Side-chain changes in a minibinder against ArcB

The starting design was a 90-residue minibinder that rested its second and third helices, and the long loop between them, against the aerobic respiration control sensor protein ArcB from Gammaproteobacteria. All structures and binding effects here are model predictions, and none was measured.

Target sequence: MVDSIQLFTEMMPDYVSILDSNLVAKDQKAIASEAHKIKGAAGSVGLKRIQSVAQQAQSPELPAWWENIHDWVDEIKNNYLNDIRMLLNWVDKDFDS

Starting design: SMSDEEIEEYKRELKAGVIELAKDRVDAETLDELADELVDILVRDQVRMIRLQESDAPEAVNSDKGPFMSFDGIDDPAEFLANTIIKKVQ

The predicted pose of the binder on its target:
Amino acid sequence: MVDSIQLFTEMMPDYVSILDSNLVAKDQKAIASEAHKIKGAAGSVGLKRIQSVAQQAQSPELPAWWENIHDWVDEIKNNYLNDIRMLLNWVDKDFDS
Amino acid sequence: SMSDEEIEEYKRELKAGVIELAKDRVDAETLDELADELVDILVRDQVRMIRLQESDAPEAVNSDKGPFMSFDGIDDPAEFLANTIIKKVQ
């Protein structure tokens, strides 16, 4: 069975790599654009924490955006695999039919 | 919760969005086939998770500290699936 969570898991390394590169380059529009992709992907598969952090990262009009963007990118990078594991555990616990 | 008719309408709208976003990057026949397949997979999983949330204890659904949220909105997934298809055909 191919599931949507596997599609997300396969795409996220590319999203994160590009987000990281854009952050190093300090390219505000590119950071926001990649964060928008991450927000859409996370929302599609039900990952609330990643979706919420990406929403902030895609919003450079926020007053403290530059002060927070490195931490938000780190939060995405450091947590998306654990959040996938938690989601899979919840779905798999009820999926056995 | 969504009726079968609402689910089918959502699939049609999502597929149309996926096709519009990827039509300049993927040949039409391949795009039509992959969009059908991936839309079916995504929507099936979304509906299943929504139904699990409706039957589970409220804290699993309503926790601000959890990784989960309900699925709302029709157009958010189209870009994700379009990007996935473009990667698959490269």
């Amino acid at each position: 069975m191919v599931d949507s969570i596997q599609l997300f898991t396969e795409m996220m390394p590319d999203y994160v790599s590009i987000l990281d590169s854009n952050l190093v380059a300090k390219d505000q529009k590119a950071i926001a654009s990649e964060a928008h992709k991450i927000k859409g992907a996370a929302g599609s598969v039900g990952l609330k924490r990643i979706q919420s952090v990406a929403q902030q990262a895609q919003s450079p009009e926020l007053p403290a955006w530059w002060e927070n963007i490195h931490d938000w990118v780190d939060e995405i990078k450091n947590n998306y695999l654990n959040d996938i594991r938690m989601l899979l555990n919840w779905v798999d616990k009820d999926f056995d039919s | 919760s969504m009726s079968d008719e609402e689910i089918e309408e959502y699939k049609r709208e999502l597929k149309a969005g996926v096709i519009e976003l990827a039509k300049d990057r993927v040949d039409a026949e391949t795009l039509d086939e992959l969009a059908d397949e991936l839309v079916d997979i995504l929507v099936r999983d979304q509906v299943r998770m929504i139904r699990l949330q409706e039957s589970d204890a409220p804290e699993a659904v309503n926790s601000d500290k959890g990784p989960f949220m309900s699925f709302d909105g029709i157009d958010d997934p189209a870009e994700f699936l379009a990007n996935t298809i473009i990667k698959k055909v490269q």

The binder's second helix crossed the target's N-terminal end, where binder Asp45 hydrogen-bonded to target Ser4. Binder Met49, Leu52 and Phe68 gathered around target Trp90. From the third helix, binder Phe80 lay against the target's Leu7, Phe8, Met11, Ala41 and Ser44. Each mutant was made from the best design so far, called the working design, and compared with it.

Changing leucine 52 to histidine, proline 67 to methionine, methionine 69 to glutamine and proline 77 to tyrosine gave much weaker computed binding. The binder shifted, and position 67 lost its backbone hydrogen bond to target Lys48. Binder Phe68 also left target Met86 and Leu87, suggesting a less well seated loop.

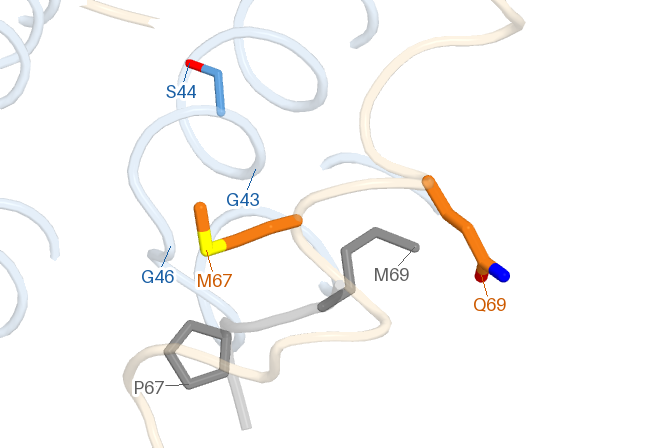
Proline 67 to methionine and methionine 69 to glutamine near target Gly43, Ser44 and Gly46, with old side chains gray, new ones orange and target residues blue. Dashes in these pictures mark polar contacts in a single prediction; the text goes by what most predictions agree on, which may be fewer bonds.

Following leucine 42 to phenylalanine and proline 67 to alanine, the complex was predicted to be about equally stable. Phe42 kept the contact with target Ser44. Ala67 had no lasting contact, but binder residues 56 to 58 reached target Trp90, perhaps compensating.

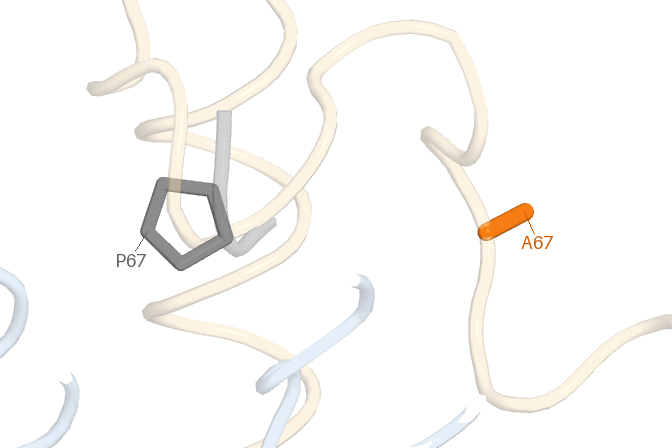
Proline 67 to alanine, with no target residue close enough to draw.

With leucine 38 to isoleucine and methionine 69 to tryptophan, predicted binding resembled that of the working design. Ile38 still touched target Leu7. Trp69 added a backbone hydrogen bond to target Gly46 and leaned on target Trp90, without evident benefit.

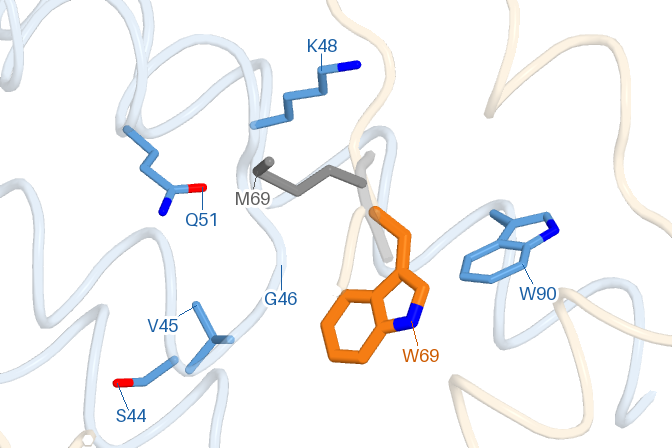
Methionine 69 to tryptophan near target Gly46, Lys48 and Trp90.

Leucine 52 to methionine with phenylalanine 68 to aspartate gave far weaker computed binding. No reliable placement emerged. Phe68 had covered target Met86, Leu87 and Trp90, a greasy patch where a charged carboxylate would probably be costly to bury.

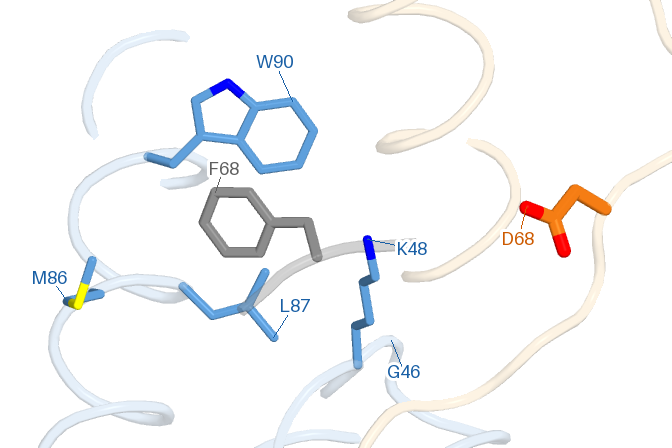
Phenylalanine 68 to aspartate, overlaid on the earlier pose by target Met86, Leu87 and Trp90.

After arginine 48 to glutamine, glutamine 53 to alanine, aspartate 64 to leucine and phenylalanine 80 to leucine, the modelled complex was much less stable. Its arrangement was too uncertain to read. The changes removed Phe80's broadly packed ring and the charge that had paired with target Lys48, either of which could have mattered.

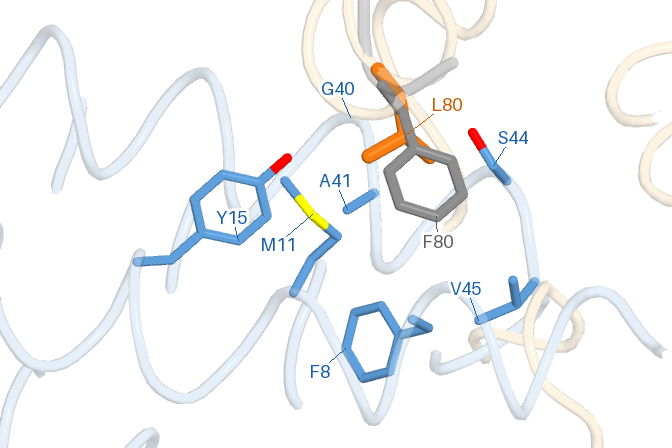
Phenylalanine 80 to leucine, overlaid on the earlier pose by target Phe8, Met11 and Ala41.

For the mutant with leucine 42 to phenylalanine, glutamine 53 to tryptophan, glycine 66 to tryptophan and phenylalanine 68 to leucine, expected binding roughly matched the working design's. Phe42 spread onto target Ser4, Leu7 and Val45. Leu68 bonded through its backbone to target Lys48 and Arg49 while binder Pro67 lost its bond to Lys48, an apparently even trade.

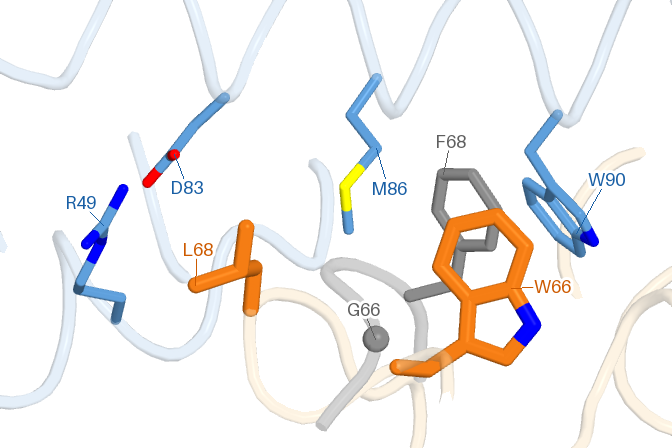
Phenylalanine 68 to leucine and glycine 66 to tryptophan, with target Arg49, Met86 and Trp90.

Leucine 52 to arginine with alanine 60 to valine gave tighter computed binding. Like leucine, Arg52 lay against target Trp90, but it also hydrogen-bonded to that residue's backbone, as a long chain with a polar tip can. Val60 made no stable contact, though an indirect effect was possible, and binder Asp76 gained a salt bridge to target Lys39. This mutant became the working design.

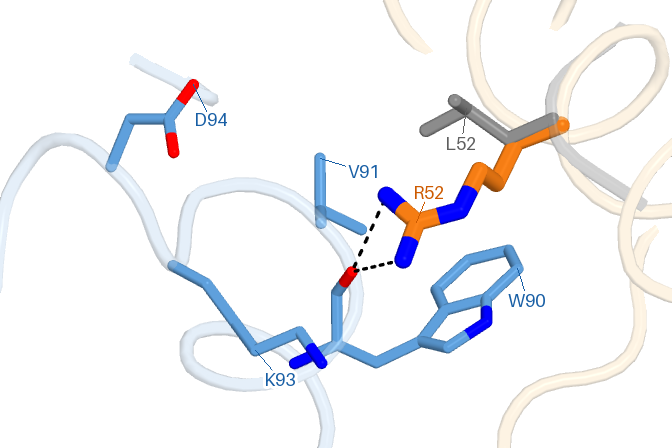
Leucine 52 to arginine beside target Trp90, Val91 and Asp94.

Following proline 77 to phenylalanine and threonine 84 to tyrosine, the complex was predicted to be far less stable. Phe77 settled on target Ser44, and Tyr84 reached target Leu7 as well as Met11. Binder Ile41 left target Ser4, but the mostly added contacts did not explain so large a loss.

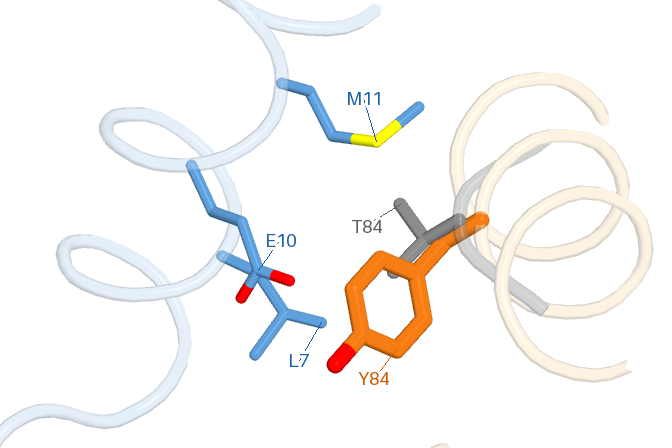
Threonine 84 to tyrosine near target Leu7, Glu10 and Met11.

With glutamate 59 to glutamine and asparagine 83 to arginine, modelled binding stayed close to that of the working design. Arg83 touched target Met11 and Tyr15 and formed a salt bridge with target Glu34. It also approached the positive target Lys37, so attraction and repulsion may have cancelled.

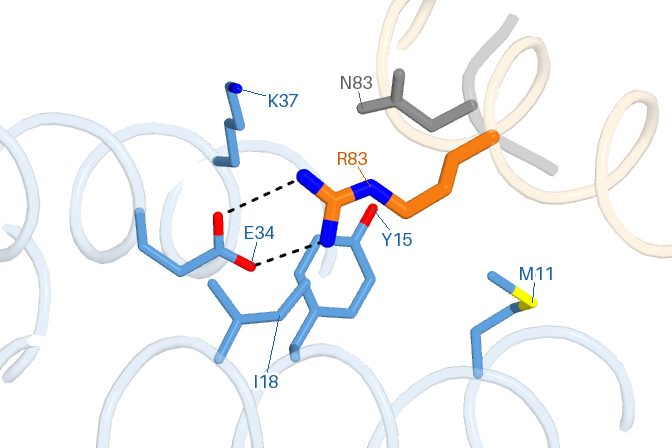
Asparagine 83 to arginine among target Tyr15, Glu34 and Lys37.

Changing leucine 38 to valine, glutamate 59 to aspartate, proline 77 to phenylalanine and asparagine 83 to aspartate gave stronger computed binding. Where asparagine had only grazed the surface, binder Asp83 hydrogen-bonded to target Tyr15 and formed a salt bridge with target Lys37. Val38 retained target Leu7, Phe77 met target Ser44, and the binder shifted, with its Arg44 bonding to the backbone of target Val2. The charge match was a plausible contributor, though no change was tested alone. All four were carried into the new working design.

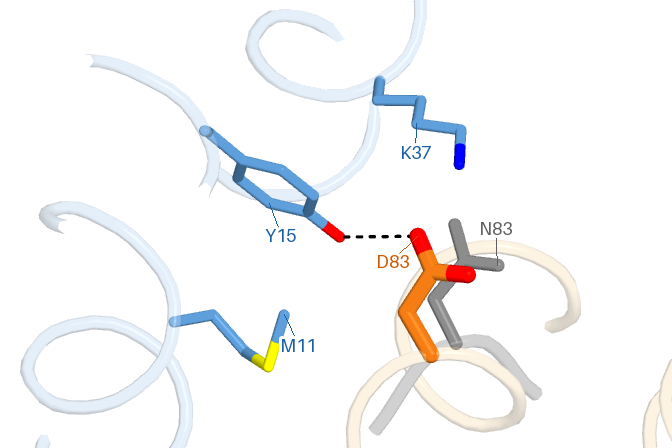
Asparagine 83 to aspartate beside target Met11, Tyr15 and Lys37.

After arginine 12 to aspartate and methionine 69 to tyrosine, the predicted complex was less stable. Neither position held a target contact before or after. Binder Ile41 and Arg44 lost their hold on target Val2, so the effect was presumably indirect.

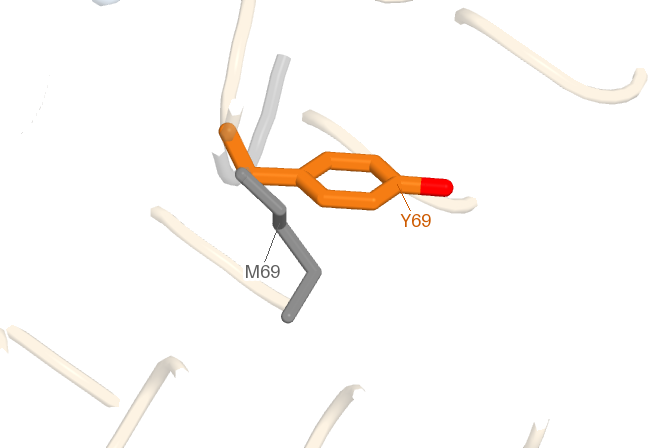
Methionine 69 to tyrosine, with no target residue within drawing range.

With isoleucine 41 to valine, aspartate 45 to isoleucine, arginine 48 to isoleucine and valine 61 to arginine, predicted binding trailed far behind the working design's. No trustworthy pose was found. Isoleucine could not supply Asp45's side-chain hydrogen bonding at target Ser4, and arginine put a charge where Val61 had met target Leu87 and Trp90. Both were plausible liabilities.

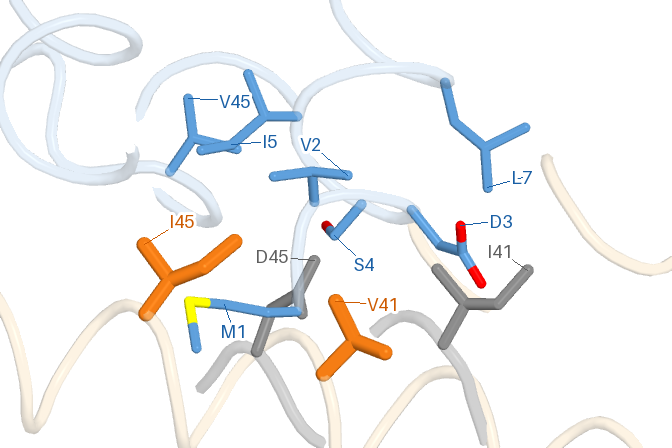
Aspartate 45 to isoleucine and isoleucine 41 to valine, overlaid on the earlier pose by target Val2, Asp3 and Ser4.

Leucine 42 to proline, arginine 44 to asparagine, aspartate 45 to glutamate and proline 58 to alanine together gave much weaker computed binding. Glu45 kept the bonds to target Ser4, but Asn44 lost target Met1 and Val2, and Ala58 lost target Met86 and Trp90. The binder moved, possibly because proline, which lacks a backbone NH, disturbed the second helix.

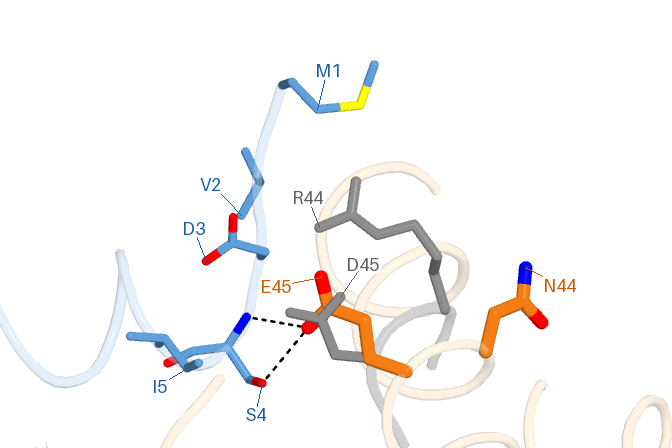
Aspartate 45 to glutamate and arginine 44 to asparagine along target Met1 to Ile5.

Following isoleucine 41 to lysine, aspartate 76 to phenylalanine, glutamate 79 to asparagine and lysine 87 to histidine, the modelled complex was far less stable. Lys41 no longer covered target Val2 and Ser4, and Asn79 left target Lys37. The salt bridges from position 76 to target Lys39 and from position 87 to target Asp14 disappeared, suggesting that charge pairing had helped.

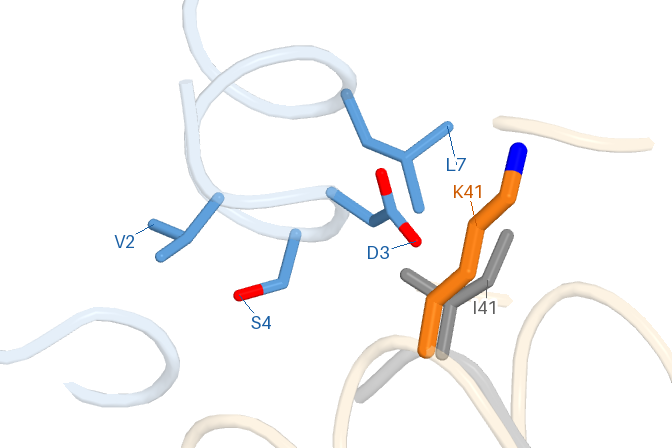
Isoleucine 41 to lysine near target Val2, Asp3 and Ser4.

For arginine 44 to glutamine, arginine 52 to methionine, phenylalanine 68 to leucine and phenylalanine 80 to leucine, expected binding fell far short of the working design's. The mutant could not be placed reliably. It lacked the ring at 80, which had also reached target Tyr15, and the charge at 52, which had by then paired with target Asp94. Their separate costs were unknown.

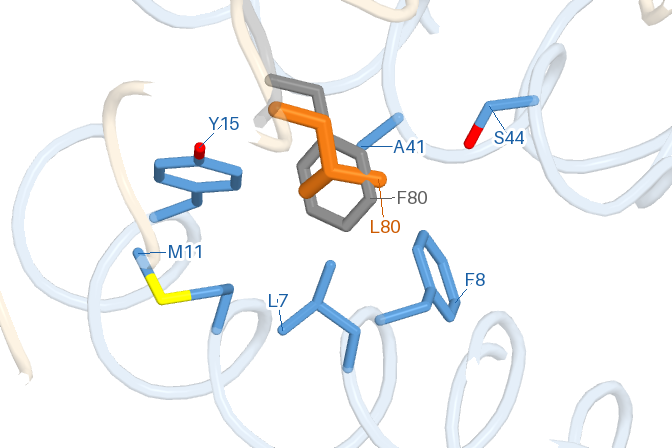
Phenylalanine 80 to leucine, with target Leu7, Phe8, Met11 and Tyr15.

Changing arginine 48 to glutamate, methionine 49 to isoleucine, arginine 52 to methionine and threonine 84 to tyrosine gave far weaker computed binding. Glu48 and Ile49 retained target Phe95 and Trp90, respectively. Met52 also lay on target Trp90, but lacked arginine's hydrogen bond there and its salt bridge to target Asp94.

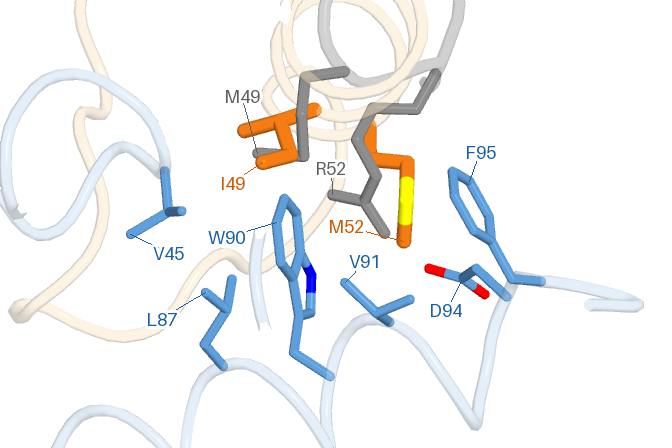
Arginine 52 to methionine and methionine 49 to isoleucine near target Trp90, Val91 and Asp94.

With just arginine 48 to glutamate and threonine 84 to tyrosine, the predicted complex was less stable than the working design's. Glu48 left target Phe95, and Tyr84 again extended to target Leu7. The loss was smaller than in the preceding mutant, implying that Met49, Arg52 or both were worth keeping.

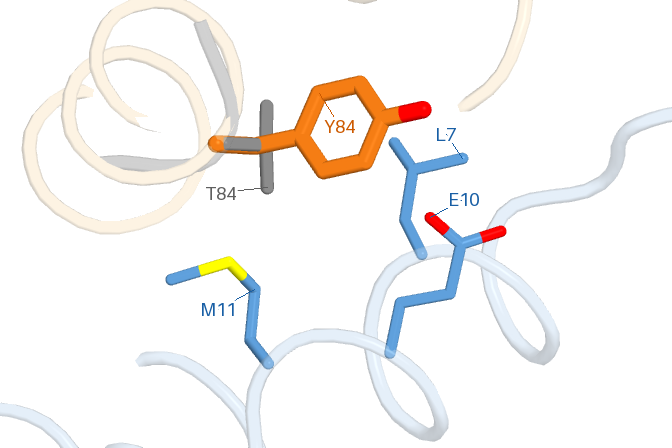
Threonine 84 to tyrosine, with target Leu7, Glu10 and Met11.

With arginine 52 to lysine and phenylalanine 80 to tryptophan, modelled binding lagged far behind that of the working design. Lys52 preserved arginine's interactions. Trp80 lost target Met11, while binder Val38 left target Leu7 and binder Asp83 stopped packing against target Tyr15. The larger ring may have fitted poorly, although lysine could not be excluded as a cause.

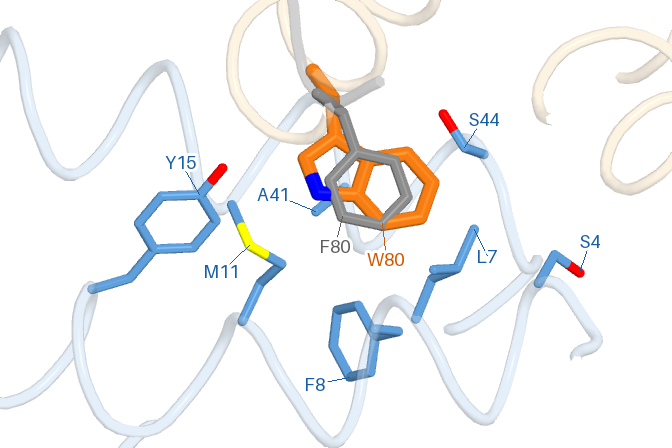
Phenylalanine 80 to tryptophan among target Leu7, Phe8, Tyr15 and Ala41.

Glutamine 46 to aspartate, aspartate 59 to alanine, valine 60 to isoleucine and leucine 81 to glutamine gave much weaker computed binding. Asp46 lost glutamine's hydrogen bond to the backbone of target Ser44. Val60 had come to pair with the backbone of target Lys48 and Arg49, and Ile60 kept only the Lys48 pairing. Both losses may have contributed.

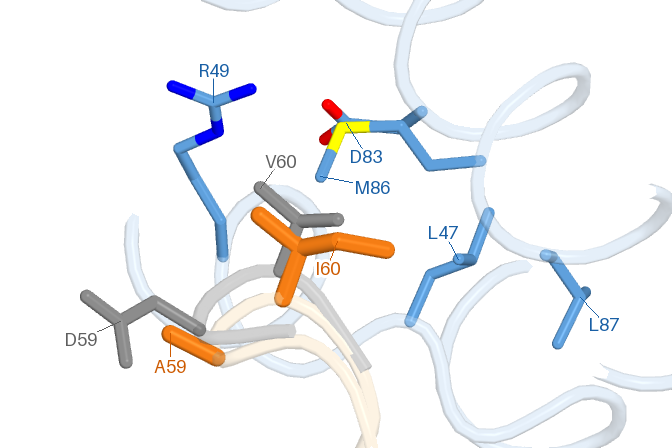
Valine 60 to isoleucine and aspartate 59 to alanine, with target Arg49, Asp83 and Met86.

The best design overall carried Val38, Arg52, Asp59, Val60, Phe77 and Asp83. It was predicted to bind far better than the starting design, with a confidently modelled interface.

Final design: SMSDEEIEEYKRELKAGVIELAKDRVDAETLDELADEVVDILVRDQVRMIRRQESDAPDVVNSDKGPFMSFDGIDDFAEFLADTIIKKVQ

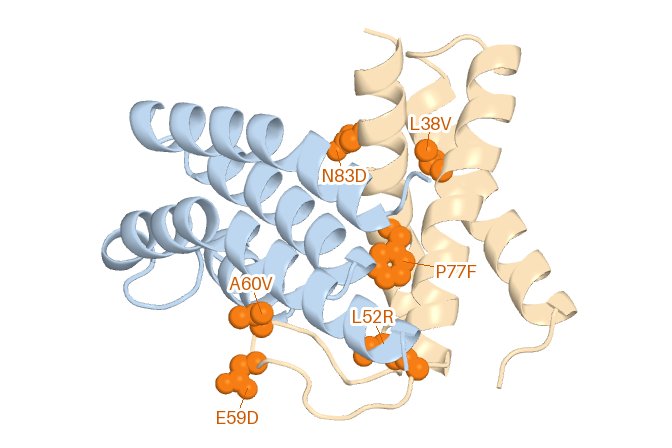
The final complex, with the target pale blue, the binder pale orange and side chains that differ from the start as orange spheres.

Because the changes came in groups, preferences at single positions remained inferences. The predictions favored phenylalanine at binder position 80, against target Leu7, Phe8, Met11, Tyr15 and Ala41. Around it they favored matched charges: binder Asp83 with target Lys37, binder Asp76 with target Lys39, and binder Lys87 with target Asp14. At target Trp90 they favored nonpolar packing from binder Met49, Pro58 and Val61, with binder Arg52 reaching target Asp94 and binder Val60 pairing with the backbone of target Lys48 and Arg49. On the second helix they favored Ile41, Arg44 and Asp45 against the target's N-terminal end, and Gln46 as a hydrogen-bond donor to target Ser44.

The predictions disfavored mutants with leucine or tryptophan at binder position 80, tyrosine at 84, methionine at 52, proline within the second helix, or new charges on the nonpolar patch around target Trp90. Added bulk and extra contacts did not by themselves improve predicted binding.